# Substitutions in a nanobody against a Bacillales minor capsid protein

The target was a minor capsid protein from Bacillales, possibly a single domain of it.

Target sequence: MVRPIPKQLLIHSVQYREYEQNERWGERWLDIVPVINVLVKPSTSLTVTATGEQVNSQSILFLDAKYSKPFVEMKEKSEVIFNGRTMKVNKVSPFYTFDGDLPHHYEVELI

The site combined an N-terminal stretch (Arg3 to Leu9), a loop (Tyr96 to Phe98) and strands carrying Leu39, Lys41, Phe62, Pro94, Phe95, His104, His105, Glu107 and Glu109. The binder was a 119-residue nanobody, numbered sequentially rather than by an antibody scheme.

Starting design: EVQLQESGGGLVQAGGSLRLSCAASGRTSRIGAMGWFRQAPGKEREFVAEIYIIIEVTYYADSVKGRFTISRDNAKNTVYLQMNSLKPEDTAVYYCAALIQGPNPITYWGQGTQVTVSS

Folding the sequences together gives this model.
Amino acid sequence: MVRPIPKQLLIHSVQYREYEQNERWGERWLDIVPVINVLVKPSTSLTVTATGEQVNSQSILFLDAKYSKPFVEMKEKSEVIFNGRTMKVNKVSPFYTFDGDLPHHYEVELI
Amino acid sequence: EVQLQESGGGLVQAGGSLRLSCAASGRTSRIGAMGWFRQAPGKEREFVAEIYIIIEVTYYADSVKGRFTISRDNAKNTVYLQMNSLKPEDTAVYYCAALIQGPNPITYWGQGTQVTVSS
């Protein structure tokens, strides 16, 4: 990535617990992984969960391909912990450059 | 299914300024980035500037840094390119572009607006 999100905007760290589901053992949340150099931006928009439930969005989490560590494609239903508050990943949107094939950054809607 | 309409082009003397506008219509909710490209006769289309919609980070080609500014009016689904200190080498057709985000991103283009900078 030639033009990352400016690092001075990526001032936050979160704890991430990835959601897993398989046909054999059902659902679980994996061990905490710290994700550094991110931005958590407050949000108050209405949104819809994967099950169709209407809820208020709490935040948008930004991960940058160059600076965020790890650069993880977060999974829906995963947990993100920030400032002692646990939020759930509702939607993960990859953002590309006009000429790139790999995500420039992710925007993660937290509820 | 996104339509882009550029305006604001024209003829200007070197050292002058122009402001281009690009209004987006149609299914605009999935636009994650908008930008400006330009193409001079006999040359390949080149990147000028882009803005990411939600985070509002901007990027510029080196040839225009400090002279051009991209900005956006979210309420009107419109981006602008303020072009200052114009040079004859800025002469080109300027195209607005919108990037629809997703696993298969799609770029939509406007029809272009001519900018001519006379010496």
């Amino acid at each position: 990535m030639v033009r990352p999100i400016p690092k001075q905007l990526l001032i936050h760290s979160v704890q991430y617990r990835e959601y897993e589901q398989n046909e054999r053992w059902g659902e679980r949340w994996l061990d905490i992984v710290p994700v550094i150099n991110v931005l958590v931006k407050p949000s108050t928009s209405l949104t819809v969960t994967a099950t169709g439930e209407q809820v208020n969005s709490q935040s948008i989490l930004f991960l940058d391909a160059k600076y965020s560590k790890p650069f993880v494609e977060m999974k829906e239903k995963s947990e993100v912990i920030f400032n002692g508050r646990t939020m759930k990943v509702n939607k993960v949107s990859p953002f590309y450059t006009f000429d790139g094939d790999l995500p420039h950054h992710y925007e993660v809607e937290l509820i | 299914e996104v339509q882009l309409q550029e305006s604001g082009g024209g003829l200007v003397q070197a050292g002058g300024s122009l402001r281009l506008s690009c209004a987006a219509s149609g299914r605009t909710s999935r636009i994650g980035a908008m930008g400006w490209f330009r193409q001079a006769p006999g040359k390949e289309r080149e990147f000028v500037a882009e803005i990411y919609i939600i985070i509002e980070v901007t990027y510029y080609a080196d040839s225009v840094k400090g002279r051009f500014t991209i900005s956006r009016d979210n309420a009107k689904n419109t981006v602008y390119l303020q072009m200052n200190s114009l040079k004859p080498e800025d002469t080109a057709v300027y195209y607005c572009a919108a990037l629809i985000q997703g696993p298969n991103p799609i770029t939509y283009w406007g029809q272009g607006t001519q900018v001519t900078v006379s010496s």

All structures and outcomes were computed, with a prediction rather than an assay deciding each comparison. Each mutant was made from, and compared with, the best design so far, called the parent.

## I55Y

I55Y on the target: probable impairment. In CDR2, Ile55 had packed against target Ile5, Leu39 and Phe62, but tyrosine kept only Phe62. The binder also lost its hydrogen bond to the target at Lys41 and its salt bridge to Arg3. The ring probably suited this hydrophobic patch less well than a compact, branched chain.

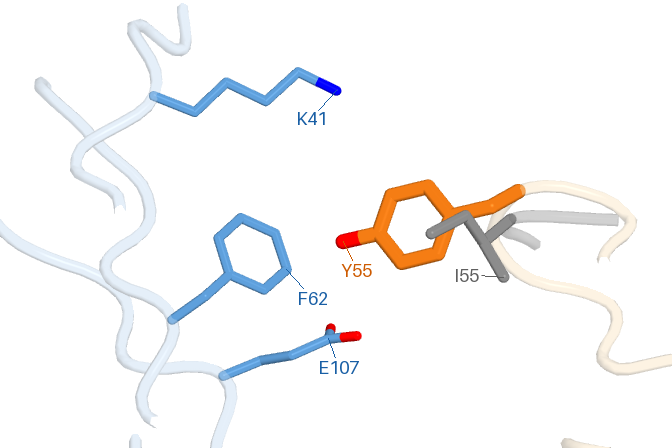
I55Y near target Lys41, Phe62 and Glu107, with the old binder laid onto the new pose (old side chain gray, new one orange, target residues blue). Dashes in these pictures mark polar contacts in a single prediction; the discussion ignores those that don't recur across predictions.

## Y52F

What Y52F produced was much weaker predicted binding. Tyr52 in CDR2 had rested against target His104 and His105. Removing its hydroxyl left no reliable pose, a large effect that the parent's contacts did not explain.

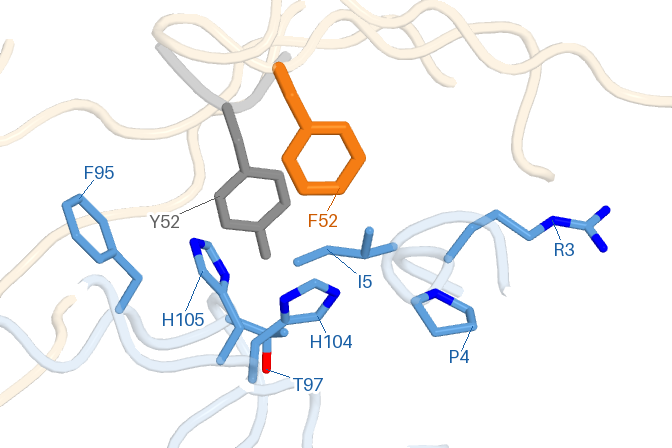
Y52F with target Arg3, Pro4, Ile5, Phe95, Thr97, His104 and His105.

## Y52P and I55F

The Y52P/I55F mutant was a drop, predicted to bind far worse. It could not be placed on the target with confidence. Proline removed the ring that met the target histidines and may have constrained CDR2, while phenylalanine added bulk at the hydrophobic patch. Either could have been responsible.

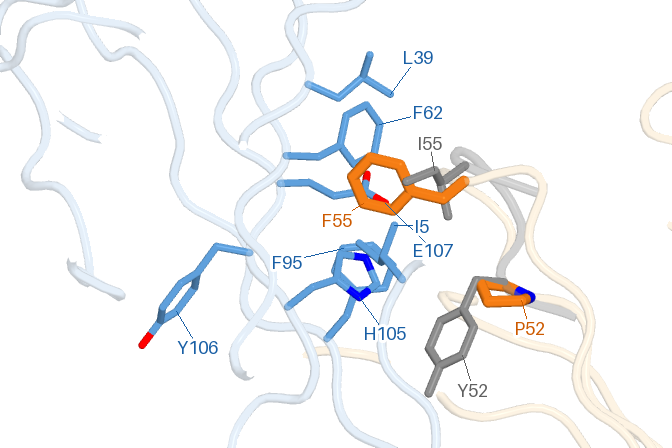
Y52P and I55F laid onto the parent's pose, near target Ile5, Leu39, Phe62, Phe95 and His105.

## M34N and L99R

Substitution set M34N/L99R outperformed the parent in prediction and was carried forward. In CDR3, Leu99 had packed against target Thr97 and Phe98. Arginine kept the Phe98 contact and hydrogen-bonded to the backbone of both, plausibly because it pairs a greasy stem with a polar tip. Binder Gly102 and Pro103 also engaged target Pro94, while binder Ala33 lost its packing on Phe98. Position 34 in CDR1 only grazed Phe98 before and after, but neither substitution was tested alone.

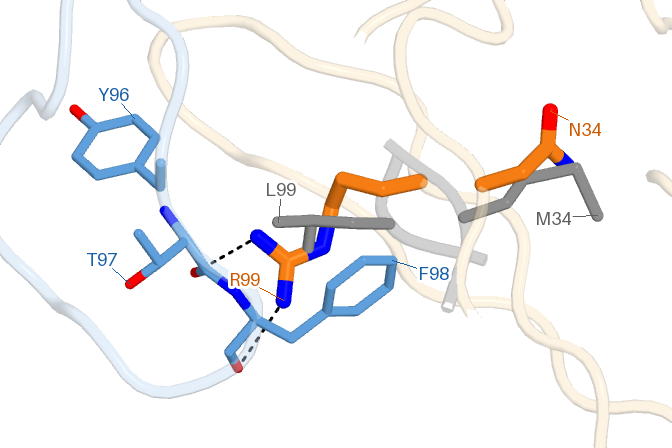
L99R and M34N with target Tyr96, Thr97 and Phe98.

## I54K and Q101N

I54K with Q101N on the target: probable impairment. Lys54 in CDR2 kept isoleucine's contacts with target Lys41, Phe62 and Glu107 but formed no salt bridge. In CDR3, the shorter Asn101 still touched target Phe95 but lacked glutamine's hydrogen bond to the Tyr96 backbone. That loss may have mattered, and a new salt bridge from binder Glu56 to target Lys41 did not rescue the pair.

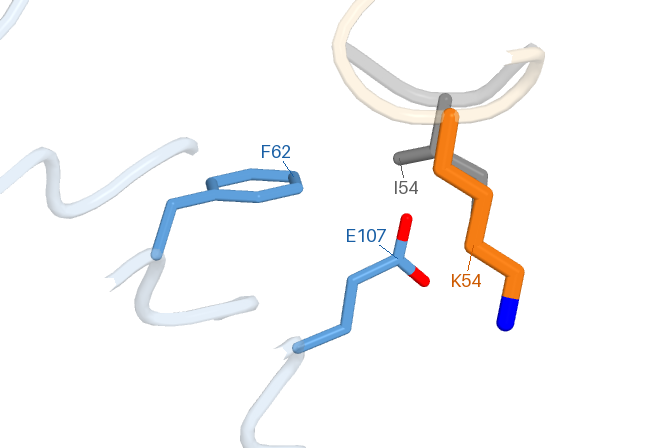
I54K with target Phe62 and Glu107.

## I54R

I54R produced tighter predicted binding, and this mutant became the parent. Arginine retained isoleucine's backbone hydrogen bond to target Lys41 and its packing on Phe62 and Glu107. It added contact with Ile60 and salt bridges to Glu107 and Glu109. Its long stem and broad, charged tip appeared to suit a spot where hydrophobic and acidic residues meet.

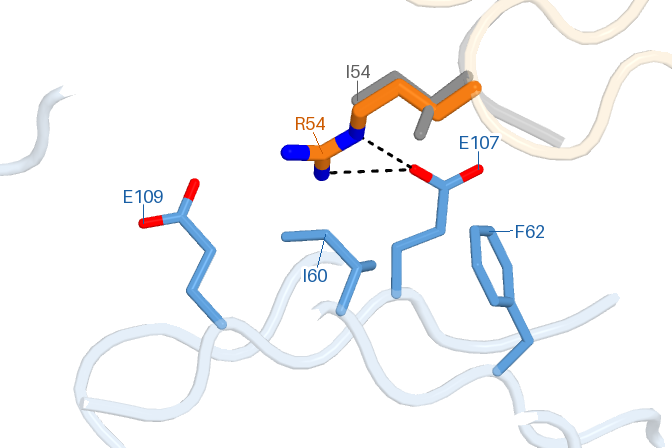
I54R with target Ile60, Phe62, Glu107 and Glu109.

## G35D and E50M

The G35D/E50M mutant was dropped, with far worse predicted binding and no dependable pose. Gly35 in CDR1 had lain at the edge of target Phe98, and Glu50 in CDR2 had packed against it. Aspartate may have put charge and bulk where there was little room, though its effect could not be separated from that of methionine.

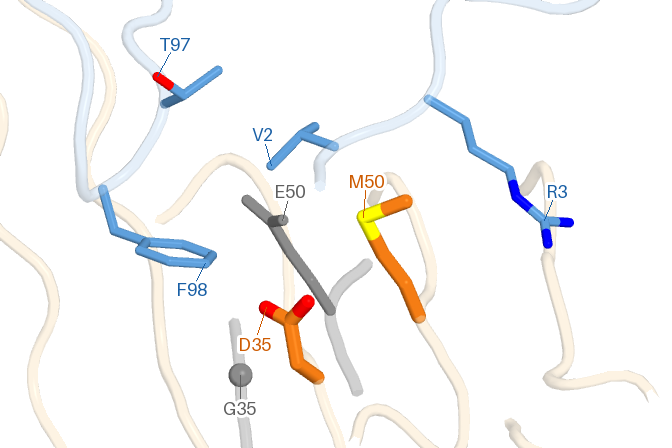
G35D and E50M with target Val2, Arg3, Thr97 and Phe98.

## R99Y

Substitution R99Y fell far below the parent in prediction. Arg99 had packed on target Phe98 and hydrogen-bonded to the loop's backbone, whereas tyrosine gave no convincing pose. Since leucine had also been accommodated here, the rigid ring may have been a problem in addition to the lost bonds.

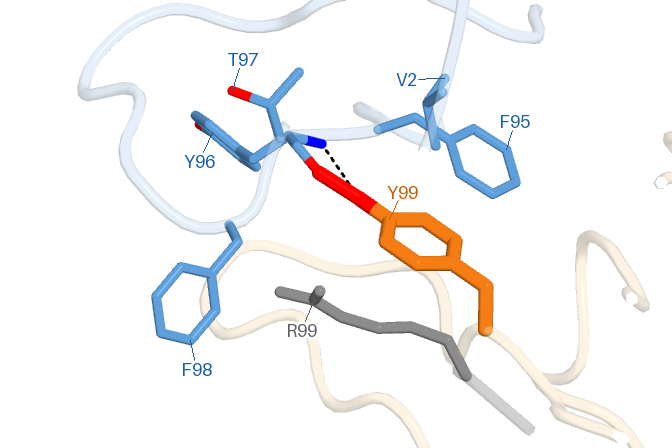
R99Y with target Val2 and Phe95 to Phe98.

## G32S

G32S on the target: probable impairment, and a large one. Gly32 in CDR1 had only brushed target Phe95, and serine packed against it. This added contact did not explain the loss; the loop may have needed a backbone shape that glycine adopts more easily.

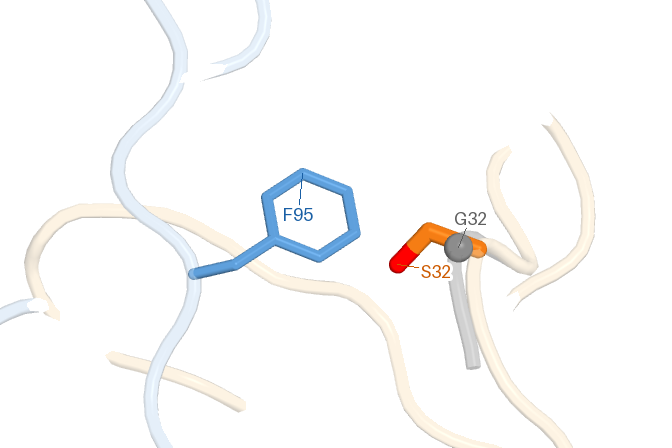
G32S with target Phe95.

## A33S and Y52F

Together, A33S and Y52F produced tighter predicted binding, and both were carried forward. Phe52 kept tyrosine's contacts with target Phe95, His104 and His105 and added Tyr96 and Thr97. Ser33 in CDR1 grazed target Phe98, where alanine no longer had a steady contact, and binder Tyr59 gained packing on His104.

Y52F alone had fared far worse in the starting design, so its effect apparently depended on context. Ser33, the intervening substitutions or both could have made the difference.

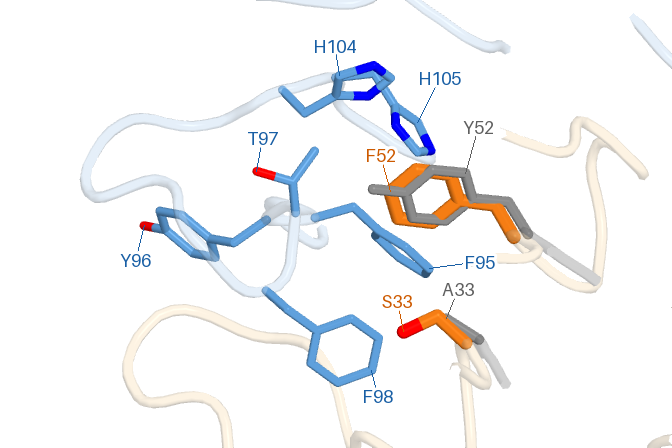
A33S and Y52F with target Phe95 to Phe98, His104 and His105.

## I55W

The I55W mutant was a drop, expected to bind far worse. Tryptophan kept isoleucine's contacts with target Ile5, Leu39 and Phe62 and also reached Leu9. However, binder Arg54 lost its hydrogen bond to target Lys41 and its salt bridge to Glu109, and sat near the like charge of Lys41. Binder Val57 also left target Pro6. The large ring seemed to gain contact by displacing its neighbours.

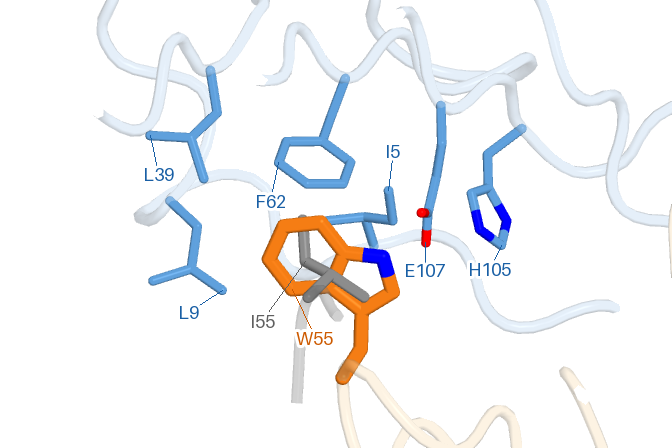
I55W with target Ile5, Leu9, Leu39, Phe62, His105 and Glu107.

## R54H and Y59L

Substitution set R54H/Y59L underperformed the parent in prediction. His54 packed on target Phe62 and hydrogen-bonded to Glu107, but lacked arginine's salt bridges and the bond to Lys41. In CDR2, Leu59 touched target Arg3 and Thr97 but lost tyrosine's hydrogen bonds to His104 and the backbone of Arg3 and Pro4. Both positions gave up polar anchors, so either may have contributed.

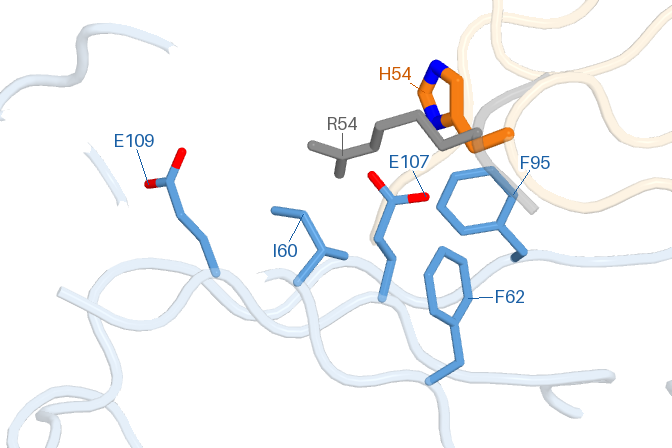
R54H with target Ile60, Phe62, Phe95, Glu107 and Glu109.

## R54M and G102Y

R54M with G102Y on the target: probable impairment. Met54 kept the bond to target Lys41 and packed on Phe62 and Glu107, but had no charge for salt bridges. In CDR3, Tyr102 lay against target Lys91, Val92 and Ser93, giving up glycine's backbone hydrogen bond with Pro94. Binder Pro103 lost Pro94 too. The cost could not be divided between the substitutions.

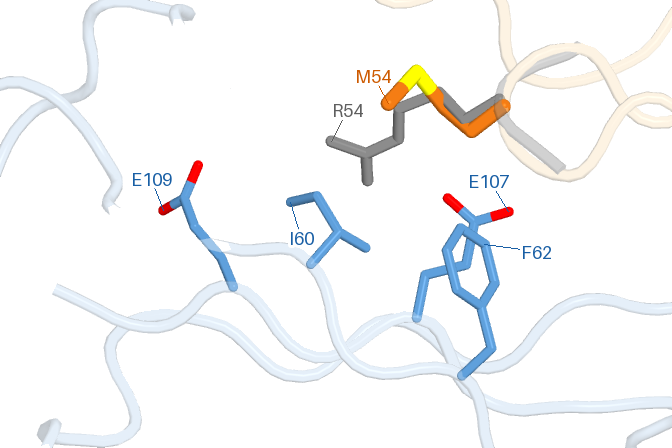
R54M with target Ile60, Phe62, Glu107 and Glu109.

## G102R

What G102R produced was weaker predicted binding. Arginine gained a salt bridge to target Glu76, a hydrogen bond to the Val92 backbone and packing on Lys91 and Ser93, although Lys91 carried a like charge. Glycine's backbone bond and binder Pro103's packing, both with target Pro94, disappeared. The new contacts apparently did not make up for that close fit.

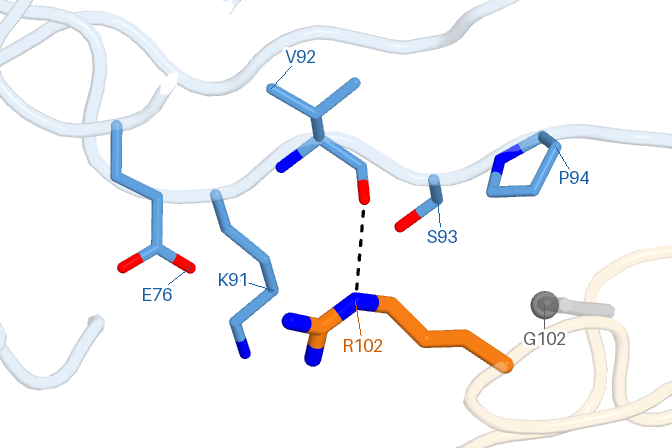
G102R with target Glu76 and Lys91 to Pro94.

## P103R

The P103R mutant showed no predicted gain or loss, and the parent was retained. In CDR3, arginine kept proline's packing on target Pro94 and added a salt bridge to Glu73. That bridge may have been too exposed to water to contribute much.

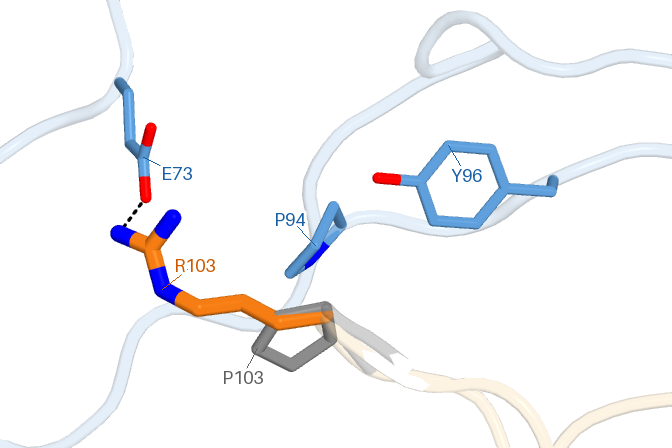
P103R with target Glu73, Pro94 and Tyr96.

## R54W and R99W

Substitution set R54W/R99W stood far below the parent in prediction, and no credible pose emerged. It removed both the arginine that bridged target Glu107 and Glu109 and the one that bonded to the Thr97 backbone. Lost polar contacts or added bulk at either position could have been the cause.

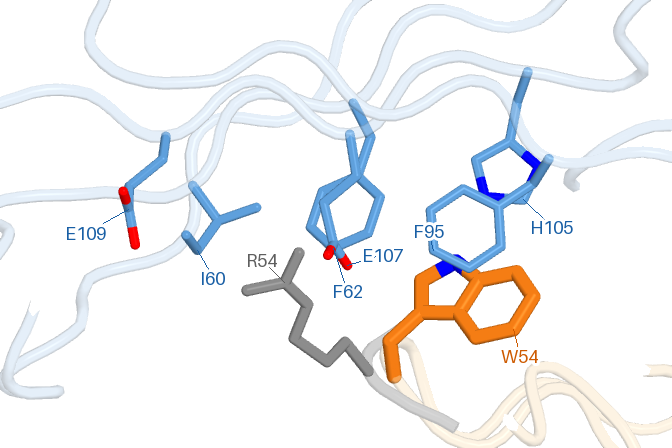
R54W with target Ile60, Phe62, Phe95, His105, Glu107 and Glu109.

## E50R and R54Q

E50R with R54Q on the target: probable impairment. Arg50 packed on target Thr97 and Phe98 as glutamate had, while neutral Gln54 kept the Lys41 bond and local packing but lost both salt bridges. Binder Phe52 also lost target Tyr96 and Thr97, and binder Tyr59 lost its bond to the Arg3 backbone. Either charge change may have hurt.

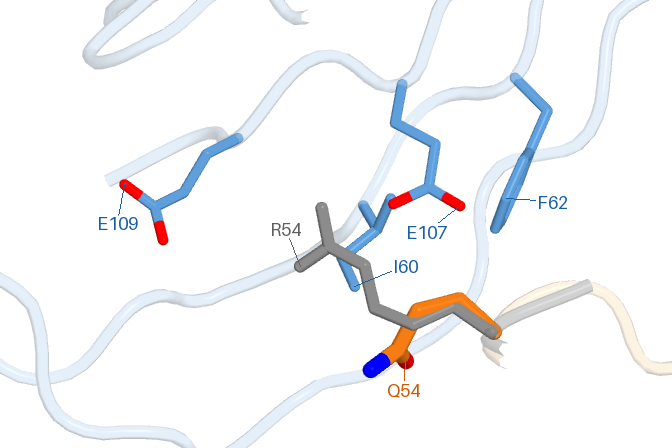
R54Q with target Ile60, Phe62, Glu107 and Glu109.

## G102L

G102L produced weaker predicted binding. Leucine packed on target Lys91 and Ser93, but glycine's backbone hydrogen bond with Pro94 was lost. Tyrosine and arginine had lost the same bond, suggesting that a bulky side chain here kept the two backbones from pairing.

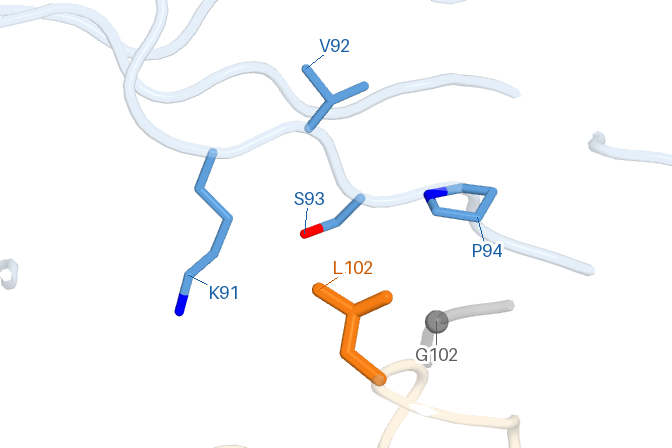
G102L with target Lys91 to Pro94.

## The final design and the target's preferences

The best design carried A33S, M34N, Y52F, I54R and L99R. It was predicted to bind far better than the starting design, with a confidently modelled interface.

Final sequence: EVQLQESGGGLVQAGGSLRLSCAASGRTSRIGSNGWFRQAPGKEREFVAEIFIRIEVTYYADSVKGRFTISRDNAKNTVYLQMNSLKPEDTAVYYCAARIQGPNPITYWGQGTQVTVSS

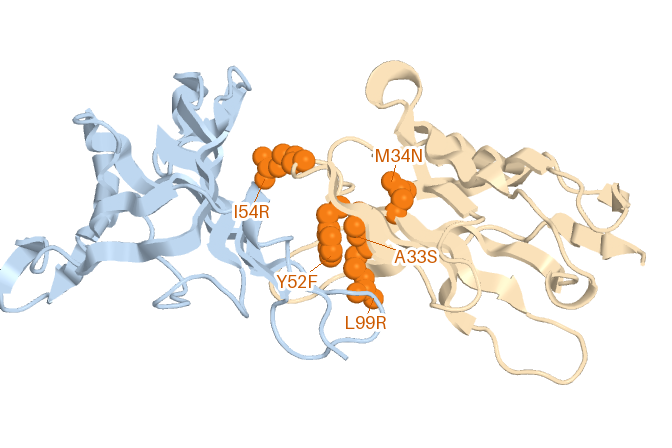
The final complex, with the target pale blue, the binder pale orange and side chains that differ from the start as orange spheres.

In CDR2, the predictions favored arginine at 54, reaching past target Phe62 to Glu107 and Glu109, and compact isoleucine at 55 against target Ile5, Leu39 and Phe62. Binder Tyr59 supplied hydrogen bonds to the target's N-terminal backbone and His104. Position 52 held an aromatic ring against the target histidines, with phenylalanine favored only alongside Ser33 and the earlier substitutions.

Along the target's Pro94 to Phe98 stretch, the predictions favored backbone hydrogen bonds from binder Arg99, Gln101 and Gly102, with binder Phe37, Glu50, Ala97, Arg99 and Thr107 gathered around Phe98. Position 103 tolerated proline or arginine.

They disfavored aromatic rings at binder positions 55 and 99, serine in place of Gly32 and bulky side chains in place of Gly102. Every mutant that replaced Arg54 also ranked lower, though each carried a second substitution. Extra contacts brought no predicted benefit when they displaced existing backbone hydrogen bonds.